Design review of a minibinder against an OmpA family protein

The starting design is a helical minibinder of 66 residues, modelled with its first and third helices against a mostly helical patch of an OmpA family protein from Sphingomonadaceae. None of these binders has been made or assayed, and all structures and outcomes are computed.

Target sequence, possibly one domain of the protein: MKRSLVKAMVAGTAILAAYPAAAQEVDLTTMEVRDLRPEVQRRYDEALSATTNPAVLTSLGSNYMYASEAKVWCGIATGFLKSSIRDRESLTRCEKYHRLMNGPAPAAPVVAMPEPPPPPRPRTAACDSPLAATLFFDWDSVVLPANADETLAFVTENKEACGWNSFTVIGHTDRSGSDSYNDSLSRRRAEAVAARLQASGLSPSALTVSGRGESEPKVSTADGERNPTNRRVEVTASN

Starting binder sequence: MSLNEILALAVNKIEAGESVDVDEVMKQMAEVVQKNPEYKEKAEEYLQYLLRRIEEFKEIRKRYGR

A model of the two together, with the target as the first chain:
């Protein structure tokens, strides 16, 4: 029975409810290294092929970005597996982006039948707080954190429901550098966040960007002390 | 050239350890947007992705070797 079922699935029969163990969505973290190597290699090969596929390259969807991510992370995972090492980060990301690259492509605006717009969201408790988002940064970095898109989506998802039309983006540092260095660093962090918000559809005229250096800590610390909680950008929203 | 093709060329350079002329990429994406204004938001998303990818590869090389 198992061999027969596996052969039918390899022949491309798509039965959505029928094969939890045979699905391409098998959890990579539970596989033995011996079985994991060929599966991760297969996902790498698919991602590589997708990054050069003309249909993906000419589309409007994010499938190229997902394929590019899958290629890199599955490639890193393959390298670790050659040494019989299960690297959790690369395997997890390999699985995530391989799944995403195989999801439905977003349709072109002209050709697609979009889903009906969701109903307007009711006002949420978020409308009662001016602090719409906070992003935390690594020490001495202006690189947006990995969760930046998810964190900033809260701003755009609640903008209409809350009636927010003005946004203040304020960067901060901990107290581990000079005042002038931290002023510049906090400003650049805020600018990176503001640029991402503009890419998400906010008008530049709705955004006010500034840096506060170390002068407005969330957690009071001694001068010169590192504190990840203070290395942040705060987005406040108003009507 | 599509936005994905522009992005793919830049990402290929990053993966090969080559420098990327971000100003030239911005110019190429702006030309696409001039002809197709509906793509403006996607082009801005792709530029931010490119900037993040540049920094990520510096970290990947540092953490995982070259």

The binder's helix 1 lies against target Leu57 and Tyr64 and forms a salt bridge with target Lys71. Helix 3 runs from the target's loop at Leu60, past its Met65, Ser68 and Glu69, to its hydrophobic group of Val72, Trp73, Ile76 and Phe80. Each candidate is built on the current lead, the best design so far, and compared with it.

1. Modelling of Glu41 to Leu places it level with the starting design, which stays the lead. Glu41, in binder helix 3, has no stable contact with the target. The candidate cannot be positioned reliably, so what the leucine does is unknown.

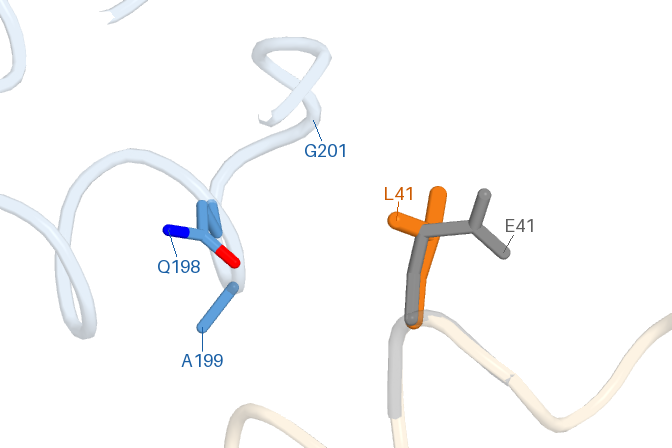
Glu41 to Leu is overlaid on the earlier pose, with the old side chain gray, the new one orange and target Gln198, Ala199 and Gly201 blue. Dashes in these pictures mark polar contacts in a single prediction; the discussion ignores those that don't recur across predictions.

2. If Val11 to Gly and Glu44 to Gln are introduced, the predicted verdict is no real change, and neither is kept. Position 11 in helix 1 gives up a glancing touch on target Tyr64 and Ser68, and position 44 in helix 3 leaves target Ala199. These contacts appear to contribute little.

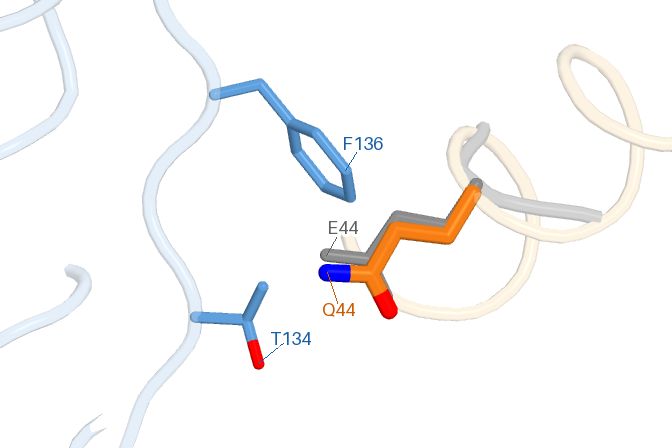
Glu44 to Gln is shown in the new pose near target Thr134 and Phe136.

3. With Tyr49 to Trp, predicted binding gets far better, and the candidate becomes the current lead. In the middle of helix 3, the tyrosine rests against target Met65 and Glu69 and hydrogen-bonds to the latter. The tryptophan lies against target Met65 and Ser68 in an adjusted pose. Its larger ring probably covers this part of the target helix more fully and buries more nonpolar surface.

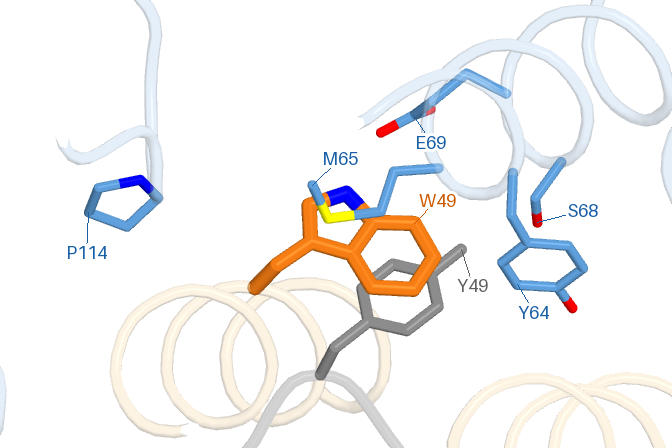
Tyr49 to Trp is shown among target Tyr64, Met65, Ser68, Glu69 and Pro114.

4. Modelling of Tyr39 to His with Tyr46 to Leu places the pair above the current lead, and both helix 3 substitutions are carried forward. His39 meets target Leu60 as the tyrosine does. Leu46 stays against target Met65 but has no hydroxyl for the hydrogen bonds to the backbone of target Leu60 and Gly61. As the binder resettles, its Val11 reaches target Tyr64 and its Lys42 hydrogen-bonds to target Ser62. These gains may outweigh the loss, though neither substitution can be credited alone.

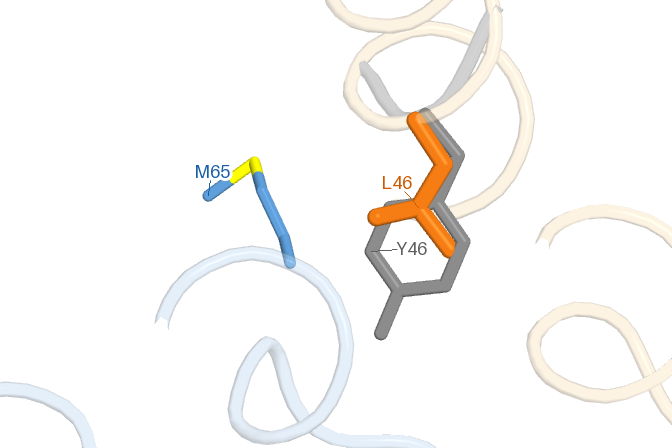
Tyr46 to Leu is shown in the new pose beside target Met65.

5. If Val11 to Met and Leu46 to Tyr are introduced, binding is expected to suffer, and the lead stands. Met11 keeps the contact with target Tyr64, while Tyr46 touches target Met65 and regains a hydrogen bond to the backbone of target Gly61. The pose moves, however, costing binder Arg53 its hydrogen bonds to target Ser68 and binder Glu56 a salt bridge with target Arg93. Those losses may explain the decline.

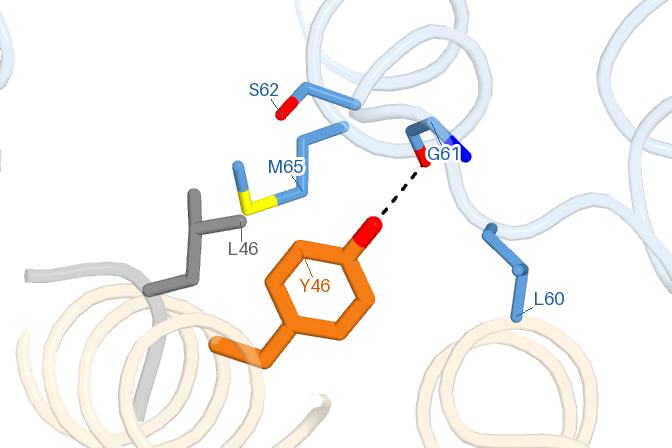
Leu46 to Tyr is shown with target Leu60, Gly61, Ser62 and Met65.

6. As for Val11 to Met alone, predicted binding gets worse, and it is not kept. Both side chains lean on target Tyr64, but with methionine the binder shifts and its Arg53 again lets go of target Ser68. The longer side chain seems to displace the binder, which could also account for the previous result.

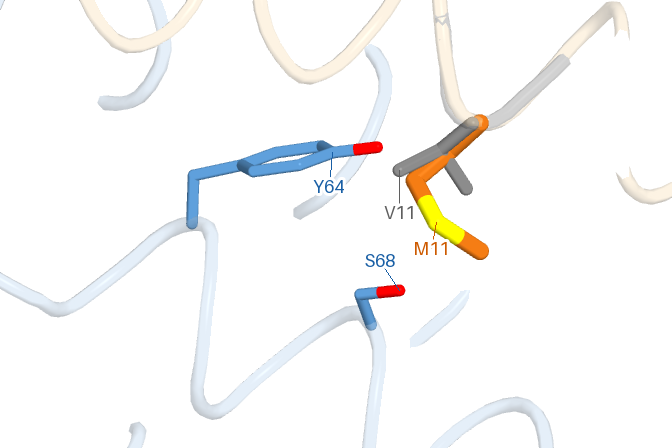
Val11 to Met is shown in the new pose beside target Tyr64 and Ser68.

7. Modelling of Asn4 to Leu with Leu46 to Tyr ranks this candidate above the current lead, which it replaces. Near the start of helix 1, Leu4 gives up the asparagine's hydrogen bonds to target Val56, Ser59 and Gly61 but remains against target Leu57 and Tyr64, suitable neighbours for a nonpolar side chain. Tyr46 hydrogen-bonds to the backbone of target Leu60 and Gly61 and contacts target Leu60 and Met65. Binder Lys42 trades target Ser62 for Leu60. A closer fit around this loop is a plausible cause, but the share of each substitution is unresolved.

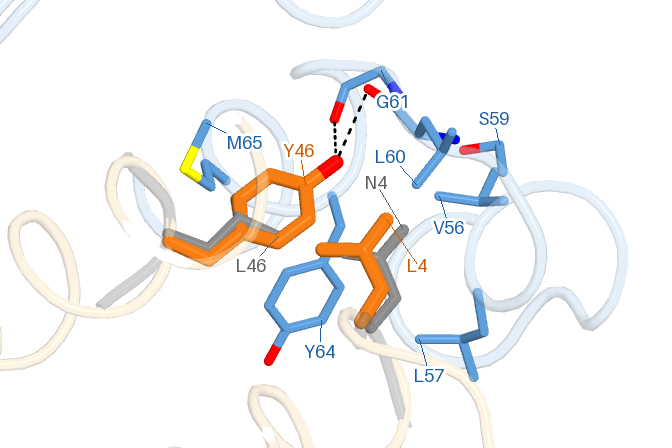
Asn4 to Leu and Leu46 to Tyr are shown in the new pose with target Val56, Leu57, Ser59, Leu60, Gly61, Tyr64 and Met65.

8. If Glu5 to Asp and Tyr46 to Phe are introduced, the predicted verdict is severe impairment, and both are dropped. The shorter Asp5 in helix 1 no longer reaches target Leu57. Phe46 retains target Met65 but, lacking the hydroxyl, cannot bond to the backbone of target Leu60 and Gly61. Binder Ser2 also loses its hydrogen bond to the backbone of target Leu57. Either substitution, or both, could be responsible.

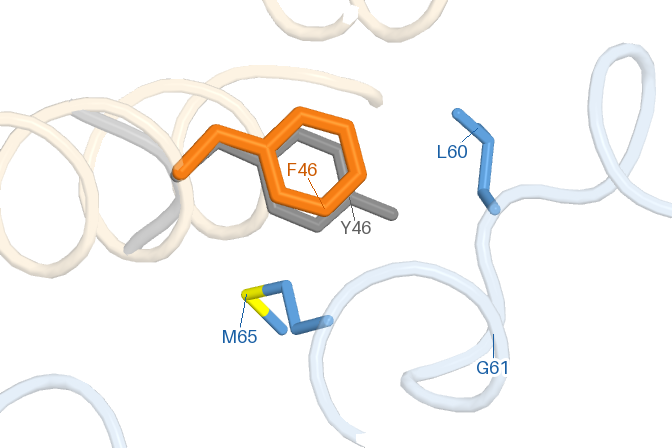
Tyr46 to Phe is shown in the new pose with target Leu60, Gly61 and Met65.

9. With Glu45 to Met, computed binding gets worse, so the glutamate stays. This helix 3 residue only grazes target Ser62 and Met65, and methionine finds no lasting partner. The cost probably comes from a change of pose, which adds some helix 1 contacts but separates binder Ser2 from target Leu57 and loosens the hold of binder His39 and Lys42 on target Leu60.

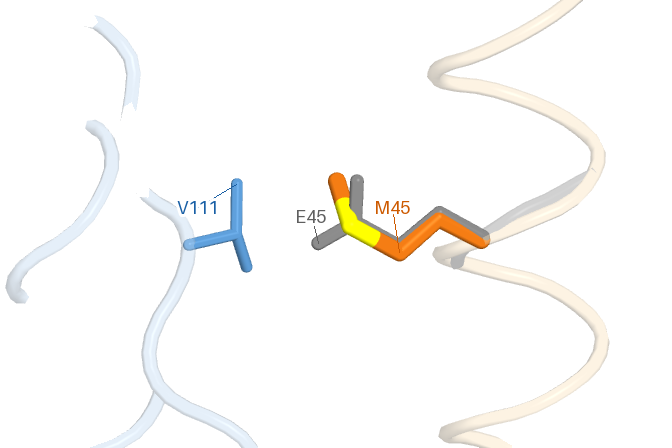
Glu45 to Met is shown in the new pose near target Val111.

10. Modelling of Arg53 to Met places it far below the current lead. From helix 3, the arginine hydrogen-bonds to both the backbone and side chain of target Ser68 and forms a salt bridge with target Glu69. Methionine merely brushes target Glu69 and Val72. It offers length without charge or hydrogen-bond donors, which suggests that the arginine's polar tip is what matters.

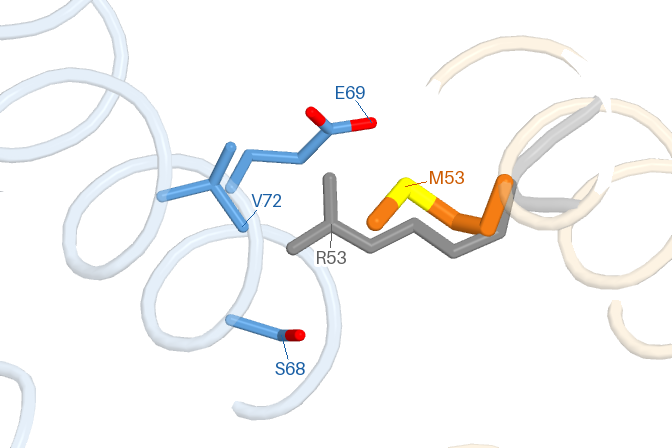
Arg53 to Met is shown in the new pose with target Ser68, Glu69 and Val72.

11. If Arg66 to Phe is introduced, binding is predicted to weaken, and the lead is unchanged. Either side chain at the binder's C-terminus rests on target Ile76. The pose shifts, but the contacts do not explain the decline.

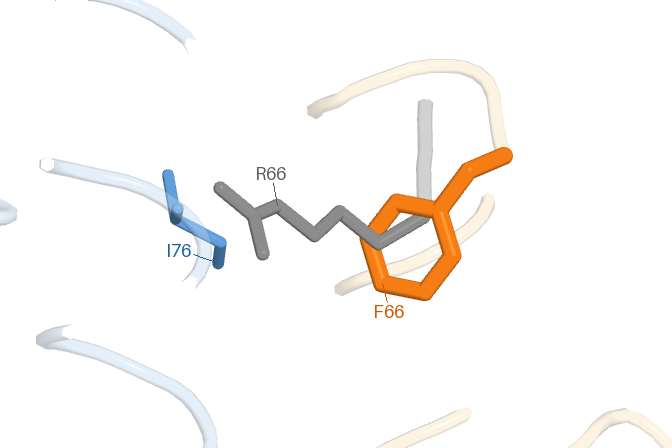
Arg66 to Phe is shown in the new pose beside target Ile76.

12. When Asn12 to Asp accompanies Arg66 to Phe, predicted binding stays about where it is, and neither is adopted. Phe66 again touches target Ile76, while position 12 in helix 1 has no persistent contact in either form. The aspartate may offset the phenylalanine's cost, but no direct interaction shows how.

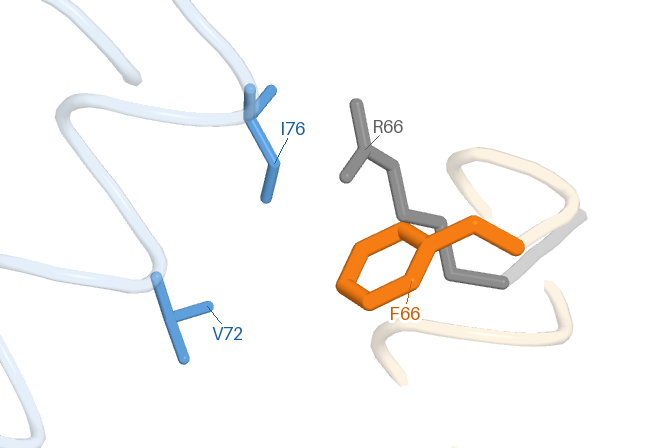
Arg66 to Phe is shown in the new pose with target Val72 and Ile76.

13. Modelling of Arg52 to Tyr with Arg63 to Gln, both in helix 3, puts the pair below the current lead. Arg52 has no regular partner in the lead, whereas Tyr52 meets target Pro114 and bonds to the backbone of target Glu115. Position 63 exchanges its salt bridge with target Glu89 for a hydrogen bond from its own backbone to target Arg121. The new contacts apparently fail to repay the loss of that bridge and of several interactions at target Leu57 and Leu60.

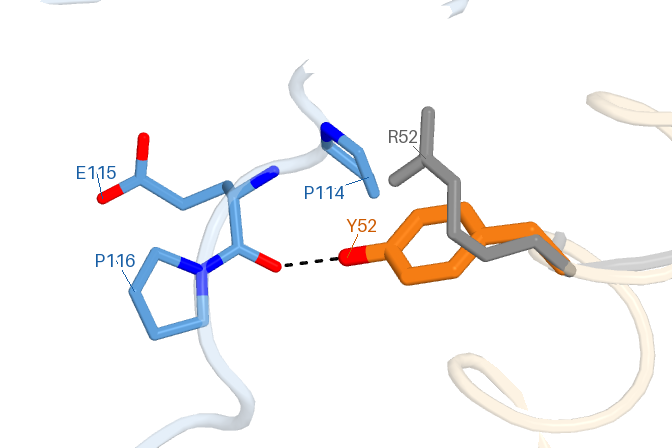
Arg52 to Tyr is shown in the new pose with target Pro114, Glu115 and Pro116.

14. If Trp49 to Tyr and Arg53 to Met are introduced, the expected result is a large loss of binding, and neither is kept. Trp49 spans target Tyr64, Met65, Ser68 and Glu69, while tyrosine manages only contact with that methionine and a hydrogen bond to the serine. Met53 again forfeits the arginine's polar bonds. The result agrees with the single substitutions at both positions.

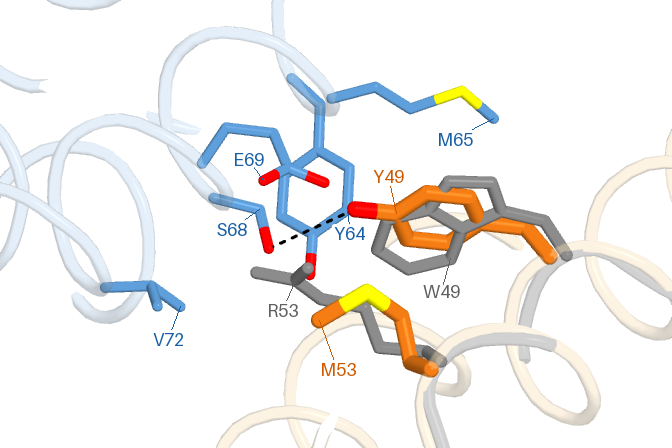
Trp49 to Tyr and Arg53 to Met are shown in the new pose with target Tyr64, Met65, Ser68, Glu69 and Val72.

15. With Glu5 to Tyr and Arg53 to Ile, predicted binding gets far worse, and the lead holds. In the lead, Glu5 lies against target Leu57 and Arg53 engages target Ser68 and Glu69. The candidate's placement is too uncertain to assign new contacts. Isoleucine cannot supply the arginine's polar bonds, a likely cause, although Tyr5 may contribute.

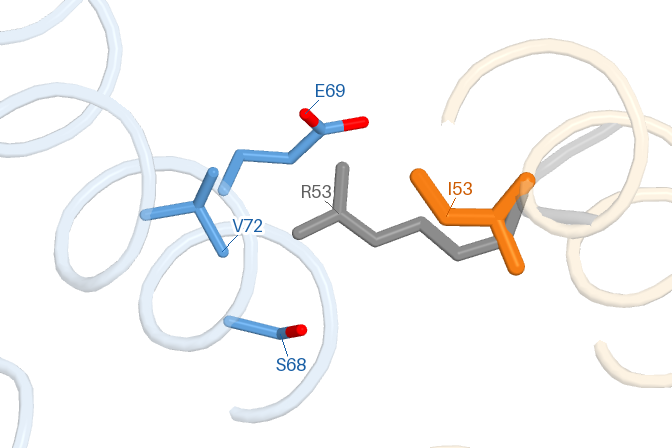
Arg53 to Ile is overlaid on the earlier pose with target Ser68, Glu69 and Val72.

16. Modelling of Leu4 to Val places it level with the current lead, so leucine is retained. Valine touches the same target residues, Leu57 and Tyr64. Binder Trp49 gains a hydrogen bond to target Glu69 as binder Lys42 loses one to target Leu60. Position 4 seems to accept either branched nonpolar side chain.

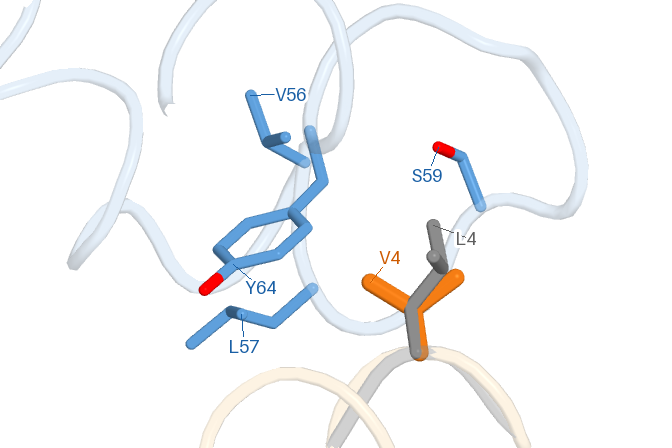
Leu4 to Val is shown in the new pose with target Val56, Leu57, Ser59 and Tyr64.

17. If Glu45 to Asp and Arg66 to Pro are introduced, the computed verdict is much weaker binding, and both are discarded. Asp45 loses the faint touch on target Ser62 and Met65, and Pro66 leaves target Ile76. These modest losses do not readily explain so large a drop. Aspartate's lower tendency to form helices may play a part.

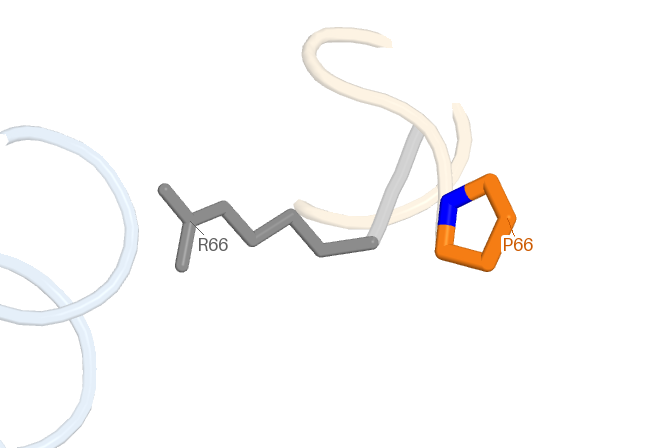
Arg66 to Pro is shown in the new pose, with no target residue near enough to draw.

18. As for Glu15 to Ile with Arg52 to Ala, predicted binding gets far worse, and the lead is kept. Glu15 in helix 1 forms the salt bridge with target Lys71, whereas Arg52 has no settled contact. Removing that charge pair is a reasonable suspect, but the candidate has no dependable pose and neither substitution is tried alone.

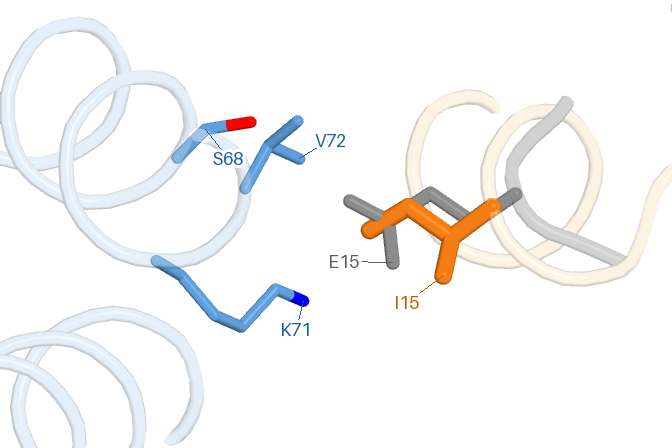
Glu15 to Ile is overlaid on the earlier pose with target Ser68, Lys71 and Val72.

The best design overall is candidate 7, which differs from the start by Asn4 to Leu, Tyr39 to His and Tyr49 to Trp. Its interface is modelled with confidence, and it is predicted to bind far better than the starting design.

Final binder sequence: MSLLEILALAVNKIEAGESVDVDEVMKQMAEVVQKNPEHKEKAEEYLQWLLRRIEEFKEIRKRYGR

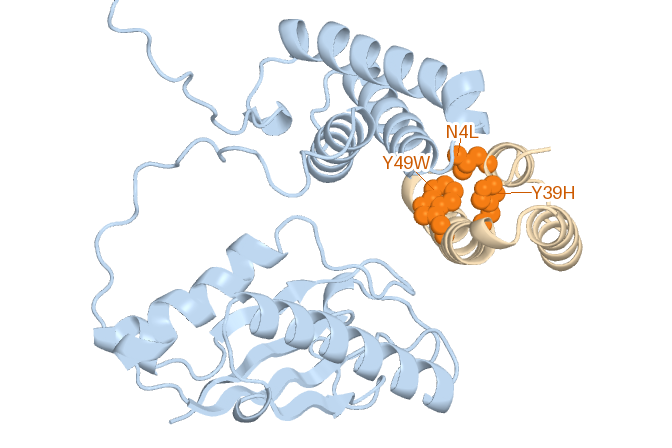
The final complex is shown with the target pale blue, the binder pale orange and the side chains that differ from the start as orange spheres.

The predictions favor a binder centred on two helix 3 residues, each supported by a single substitution. Position 49 calls for the broad ring of tryptophan across target Tyr64, Met65, Ser68 and Glu69, and position 53 for an arginine that bonds to target Ser68 and Glu69. At the target's Leu60 loop, the best design uses binder His39, Lys42 and Tyr46, although leucine at 46 also appears in an improved candidate. Leucine and valine serve about equally at binder position 4, against target Leu57 and Tyr64.

On less direct evidence, the predictions favor keeping binder Glu5 against target Leu57, along with the salt bridges from binder Glu15 to target Lys71 and binder Arg63 to target Glu89. Binder Phe57, Ile60 and Tyr64 cover the target's hydrophobic patch from Val72 to Phe80, but are never varied. The substitutions to avoid are nonpolar replacements for binder Arg53, methionine at 11 or 45, and phenylalanine alone at 66. Even lightly engaged positions deserve care, since a change there can move the modelled binder and break contacts elsewhere.